# Substitutions in a minibinder against a halobacterial copper chaperone

Target, a copper chaperone from Halobacteria: MEQTTLEVDGMACDGCEESVVDALEALSGVSSVTADHESGEVRVEHDEETVDEGTISGTIEDAGYEPAV

Starting binder, 93 residues: SPPGAPLWVSLLREVLRLAKANGEKKFFPLIKMIEELIQYIENGELYKARKLLLAMEEYLAKIIPKSEDMRRITERAMEVVKRIRREVTRIIQ

Co-folded model of the target and the binder:
């Protein structure tokens, strides 16, 4: 298990957080996700062998948000 | 709820329909913000509504349209959001 923390631009409400959380939780290998639109922080606990940081970033982009590493 | 709320909700649903039909990923956060804003307006949570309206103005200003259709929707959304924000501000001042 690995923890990845990203700064994500474009989240401004609880519904935005839910969109990011739901998208990431649907990935196999993700065990927990937290998102905070006030700070822009997204924290992901994941099995790095099953889902890597590139896939996490790509999933956030597909949901319409802008991740930073 | 404030007397303007039915009009605000109607205008927001127009923008919501346009953004959903267009399908651009940059509209996905806007769609979520509109849905939450409608709830704040309907519940009379005007301080929360104003805070979200300001965030929406900031987000809309960052969109770089890829098409004329996207530009028109972004401009309409900004027009609606600014109108509602000004009216809400007047009420809660």

The site centred on the target's G10, A12, C13, G15 and C16, small residues that leave the backbone accessible, together with nearby A63, G64 and Y65. The target's acidic D9, D14, E38, D62 and E66 lay around them. The binder faced this surface with helices 2 and 3.

All structures and binding outcomes described here were computed, not measured. Each mutant carried substitutions in the binder and was compared with the running best from which it was made, initially the starting design.

## Mutant 1: F28Y/E36L

In helix 2, F28 rested against the target's A63. E36 lay against the target's C13 and D14 and hydrogen-bonded to the backbone of D14 and G15, close to D14's negative charge.

Predicted binding was greatly reduced, and the starting design was kept. The mutant could not be placed reliably on the target. Leucine's side chain cannot form hydrogen bonds, which may have mattered, although the added tyrosine hydroxyl could also have been responsible.

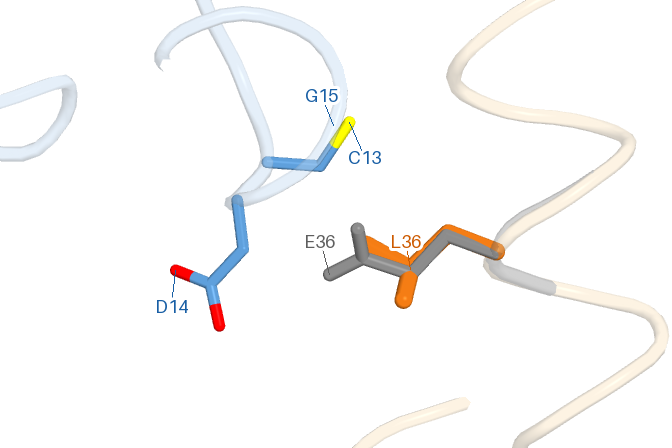
E36L laid onto the earlier pose, with the old side chain gray, the new one orange, and target residues C13, D14 and G15 blue. These views use one predicted model apiece and draw its polar contacts as dashes; the discussion ignores those that don't recur across predictions.

## Mutant 2: K32P/I64R

K32, in helix 2, touched the target's G15, while I64 sat in a loop without lasting target contact.

This pair was predicted to stabilize the complex greatly, and the mutant became the running best. P32 met the target's G15 and C16, while R64 made no consistent contact. The binder's M33 and L52 also reached the target's C16 and C13, respectively. Proline often disrupts helices, but here its compact ring may have allowed a closer approach, though its effect was not separated from that of I64R.

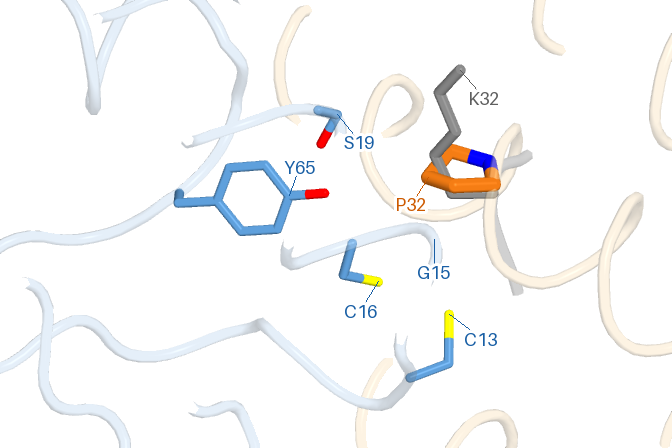
K32P beside target residues C13, G15, C16, S19 and Y65.

## Mutant 3: P32H/K48R

P32 sat against the target's G15 and C16, whereas K48, in helix 3, had no regular target partner.

The mutant was predicted to bind far worse and was dropped. H32 kept proline's contacts and added the target's S19, and R48 stayed unengaged, but the binder's M33 and L52 lost their cysteine contacts. The larger ring may have held the surfaces apart.

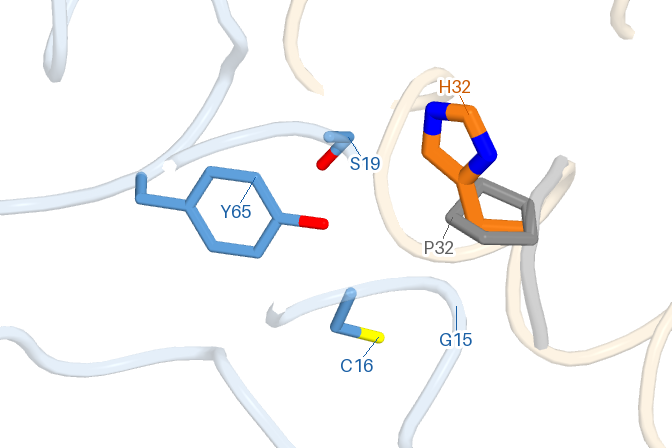
P32H with target residues G15, C16, S19 and Y65.

## Mutant 4: P32N/E36F

Between them, the binder's P32 and E36 covered the target stretch from C13 to C16.

Predicted binding was much weaker, so the running best stood. No dependable arrangement of the complex emerged. A polar amide at 32 or a bulky ring at 36 might have fitted this stretch poorly.

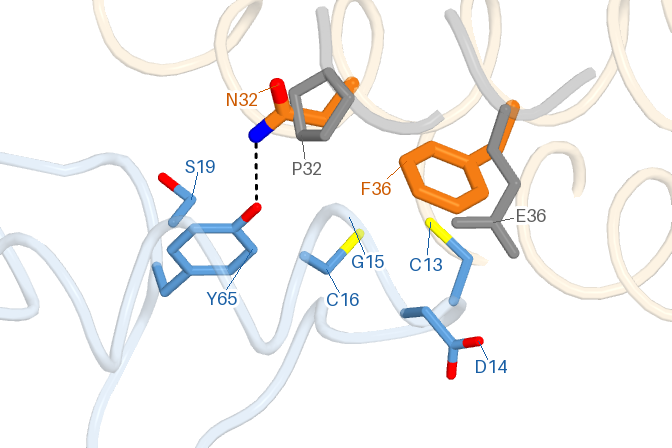
P32N/E36F with target residues C13 to C16, S19 and Y65.

## Mutant 5: K51E/Y59H

In helix 3, K51 only grazed the target's E38 at this stage, and Y59 leaned on the target's G10.

Predicted binding was essentially unchanged, and neither substitution was retained. Neither new residue held a target contact, and the binder's E36 and L52 lost their packing against the target's D14 and C13, respectively. Tolerance even of a charge reversal suggested that K51 and Y59 contributed little in this design.

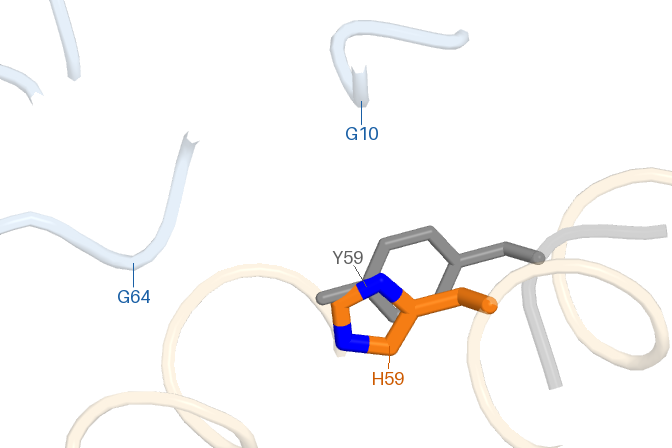
Y59H with target residues G10 and G64.

## Mutant 6: P29T/M33I

Within helix 2, P29 nestled against the target's G64 and Y65, and M33 against its A12 and C16.

The substitutions were predicted to destabilize the complex severely and were discarded. T29 and I33 kept the same partners, although the binder's E36 stopped packing against the target's D14, so the contacts explained little. Both new side chains branch at the beta carbon, which may have strained the helix.

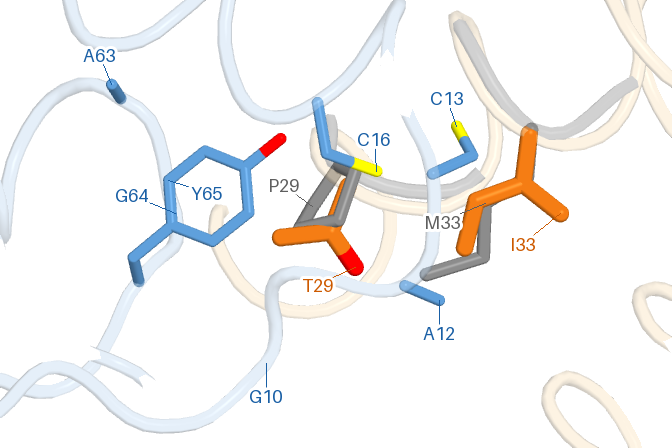
P29T/M33I with target residues including A12, C16, G64 and Y65.

## Mutant 7: K25Q/P29S

K25, in helix 2, lay against the target's D62 and formed a salt bridge with it. P29 touched the target's G64 and Y65.

Predicted binding was sharply reduced, leaving the running best in place. The mutant's position on the target was uncertain. Loss of the positive charge, of proline's rigid nonpolar ring, or of both was a plausible cause.

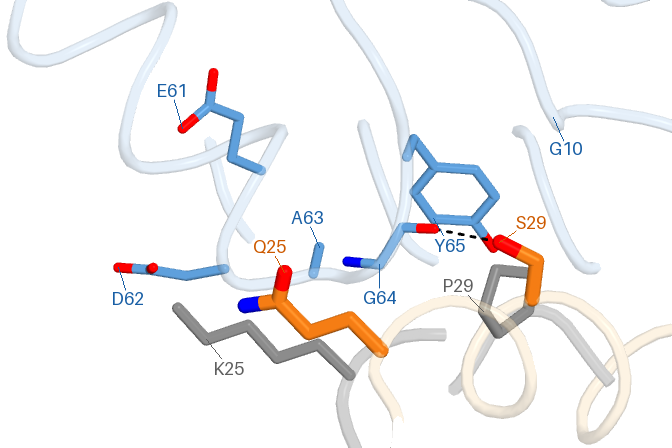
K25Q/P29S with target residues including D62, G64 and Y65.

## Mutant 8: K25H/E36W

K25 paired with the target's D62, and E36 hydrogen-bonded to the target backbone at D14 and G15.

With far weaker predicted binding, this mutant was set aside. It gave no trustworthy model of the complex. Histidine, mostly uncharged at neutral pH, probably replaced lysine poorly, and tryptophan may have been too bulky.

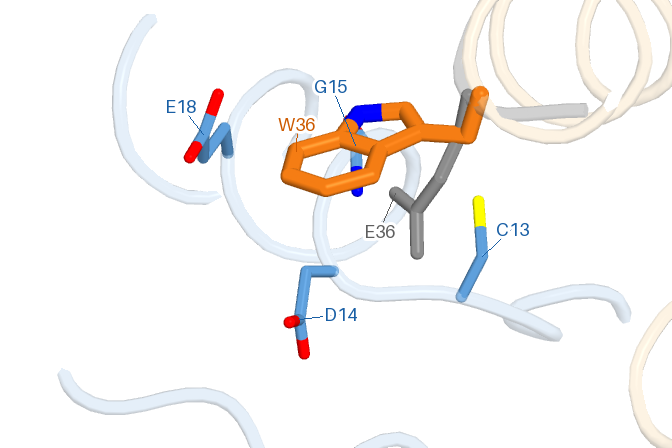
E36W near target residues C13, D14, G15 and E18.

## Mutant 9: P32N/E36W

P32 contacted the target's G15 and C16, alongside E36 at the target's C13, D14 and G15.

This combination was predicted to bind much worse and was not kept. Its contacts could not be assigned reliably. Like mutant 4, it combined asparagine at 32 with an aromatic residue at 36, so either could have been the liability.

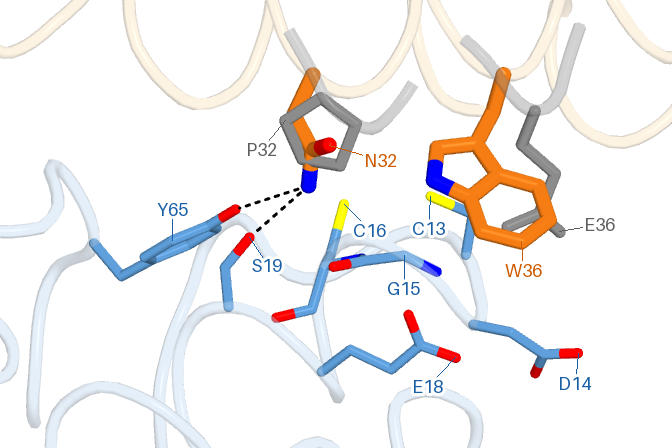
P32N/E36W with target residues including C13 to C16 and S19.

## Mutant 10: M33D/E36K

M33 lay over the target's A12 and C16, while E36 placed its negative charge beside the target's D14.

A large destabilization of the complex was predicted, and the running best stayed. No convincing binding geometry was found. Lysine should complement D14, so the likelier problem was burying aspartate's charge against a largely nonpolar patch.

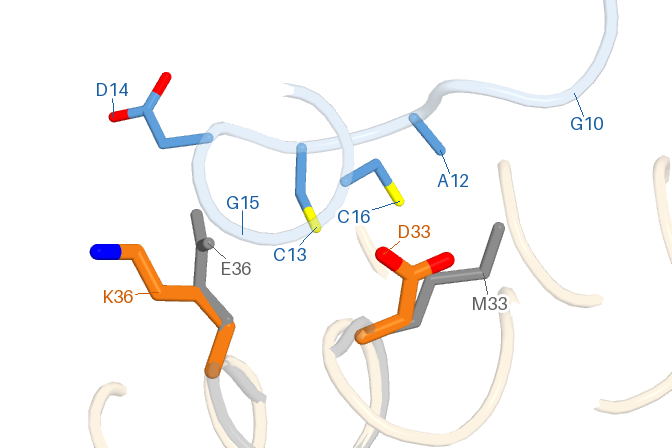
M33D/E36K laid onto the earlier pose, with target residues including A12, C13, D14 and C16.

## Mutant 11: E36K/Y59N

E36 hydrogen-bonded to the target backbone despite the like charge on D14, and Y59 rested on the target's G10.

Predicted binding was improved, making this the running best, with K32P/I64R carried along. K36 gave up the backbone hydrogen bonds but still touched the target's C13 and formed a salt bridge with D14. N59 hydrogen-bonded to the backbone of G10, while the binder's L52 lost contact with C13.

Turning repulsion into attraction probably helped, though N59 may have shared the credit. The result also pointed to M33D as the main problem in mutant 10.

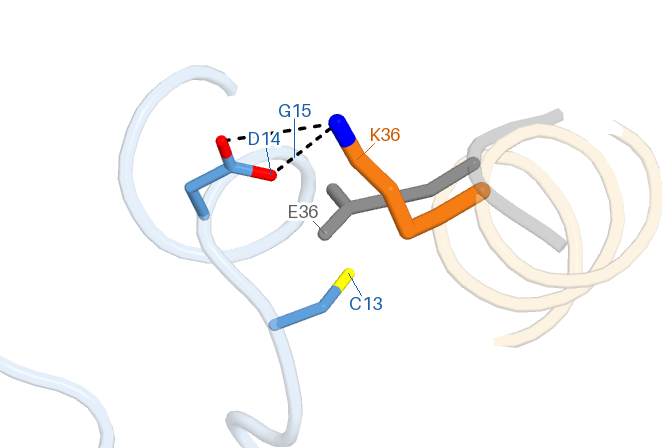
E36K beside target residues C13, D14 and G15.

## Mutant 12: P29V/M33L

P29 met the target's G64 and Y65, and M33 its A12 and C16.

Predicted binding was far weaker, and the pair was rejected. The model settled on no clear placement. Since both replacements were nonpolar, shape seemed to matter at one or both positions: valine lacks proline's ring, and leucine is shorter and less flexible than methionine.

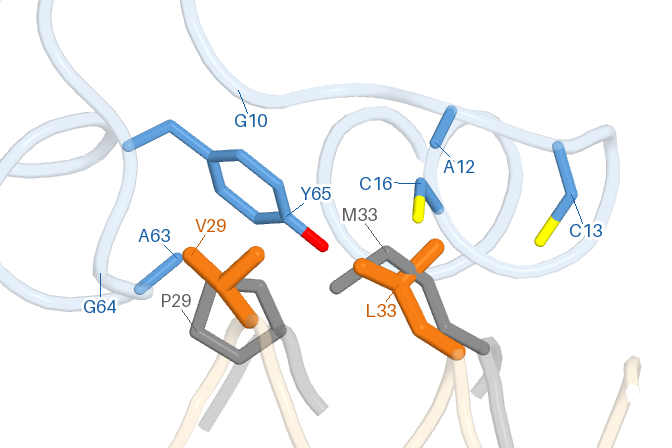
P29V/M33L laid onto the earlier pose, with target residues including A12, C16, G64 and Y65.

## Mutant 13: K26Q/P32S

K26, in helix 2, formed a salt bridge with the target's E66, while P32 touched the target's G15 and C16.

The mutant was predicted to bind far worse and went no further. Q26 lost E66, and S32 kept C16 but traded G15 for a hydrogen bond to the target's S19. The binder's M33 and N59 lost their contacts with C16 and G10, respectively, and a salt bridge that the running best made between binder K62 and target D9 disappeared. Such scattered losses suggested that the binder had shifted.

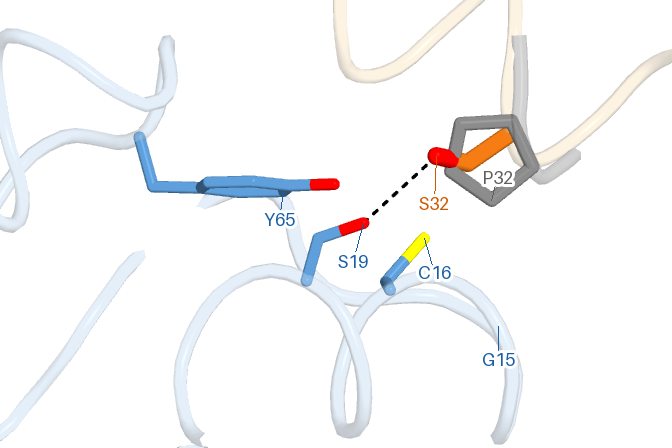
P32S with target residues G15, C16, S19 and Y65.

## Mutant 14: A19M/E24S

Neither the binder's A19, in helix 1, nor its E24, in a loop, consistently touched the target.

Predicted binding was reduced, so neither substitution was adopted. The new residues also stayed off the target, but the binder's N59 lost its hydrogen bond to the target's G10. Direct contacts did not explain this, and an effect on the binder's own fold was one possibility.

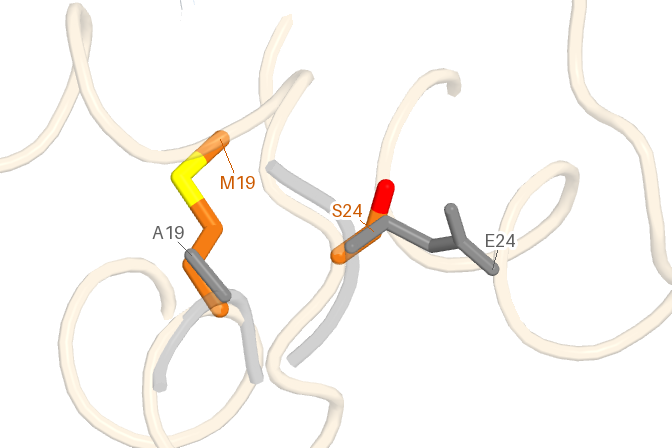
A19M/E24S, with no target residue close enough to be drawn.

## Mutant 15: K26P/K51Y

In the running best, K26 and K51 formed salt bridges with the target's E66 and E38, respectively.

The pair was predicted to destabilize the complex greatly and was dropped. Neither replacement maintained a target contact. Because mutant 5 had tolerated losing K51, albeit in an earlier design, suspicion fell more on K26P, through lost charge or a distorted helix.

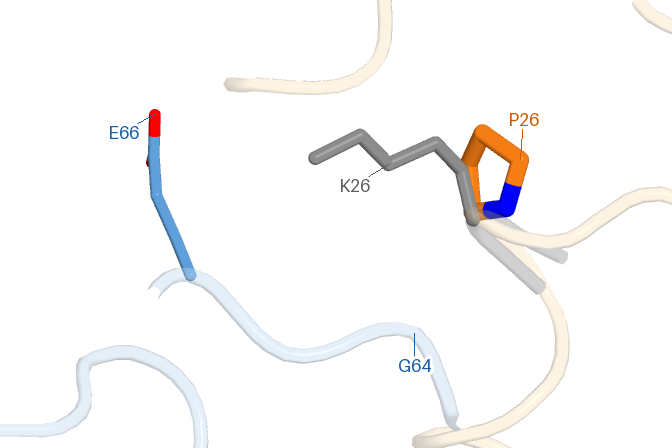
K26P with target residues G64 and E66.

## Mutant 16: K25V/M33L

K25 paired with the target's D62, and M33 covered the target's A12 and C16.

Predicted binding was much reduced, and the running best was retained. No reliable bound structure emerged. Valine cannot form a salt bridge, and M33L had also featured in mutant 12, so either may have contributed.

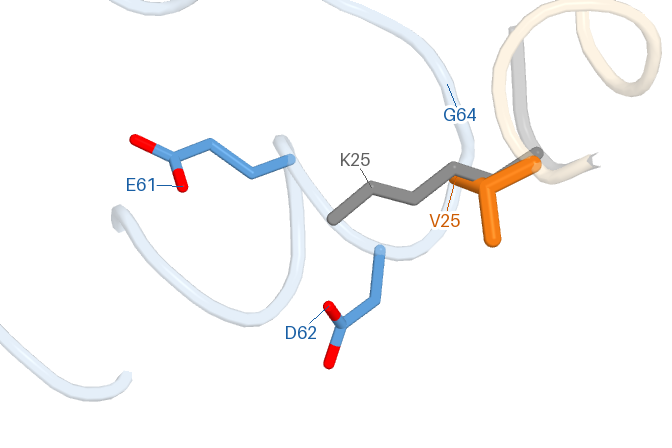
K25V laid onto the earlier pose, with target residues E61, D62 and G64.

## The final design: K32P/E36K/Y59N/I64R

Mutant 11 was the best design overall and was predicted to bind far better than the starting binder, with a confidently modelled interface.

Final sequence: SPPGAPLWVSLLREVLRLAKANGEKKFFPLIPMIEKLIQYIENGELYKARKLLLAMEENLAKIRPKSEDMRRITERAMEVVKRIRREVTRIIQ

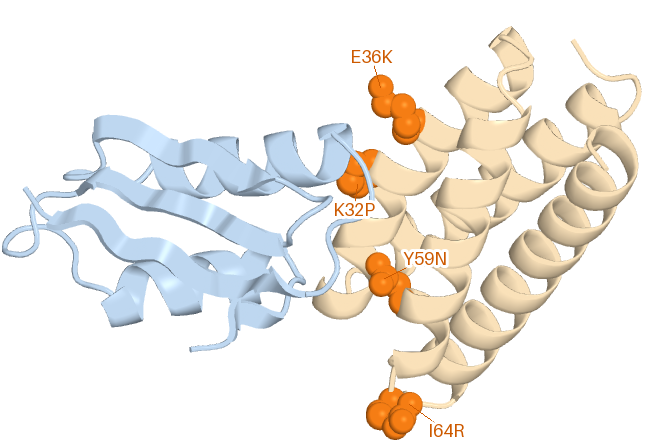
The whole final complex, with the target pale blue, the binder pale orange, and side chains that differ from the start as orange spheres.

## What this target wants from a binder

The predictions favored a close, nonpolar fit along binder helix 2: F28 on the target's A63, P29 on G64 and Y65, compact P32 on G15 and C16, and flexible M33 on A12 and C16. From helix 3, nonpolar L52 met the target's A12, and polar N59 the backbone of its G10.

Around this core they favored positive charge, with binder K25, K26, K36, K51 and K62 pairing with target D62, E66, D14, E38 and D9, respectively. Binder positions 51 and 59 appeared the most tolerant.

The predictions argued against removing the charge at binder positions 25 or 26, replacing P29 or P32, putting branched or acidic residues at 33, and putting large hydrophobic ones at 36. Even substitutions away from the interface could carry a cost. Because every mutant combined two substitutions, these single-position preferences remained inferences.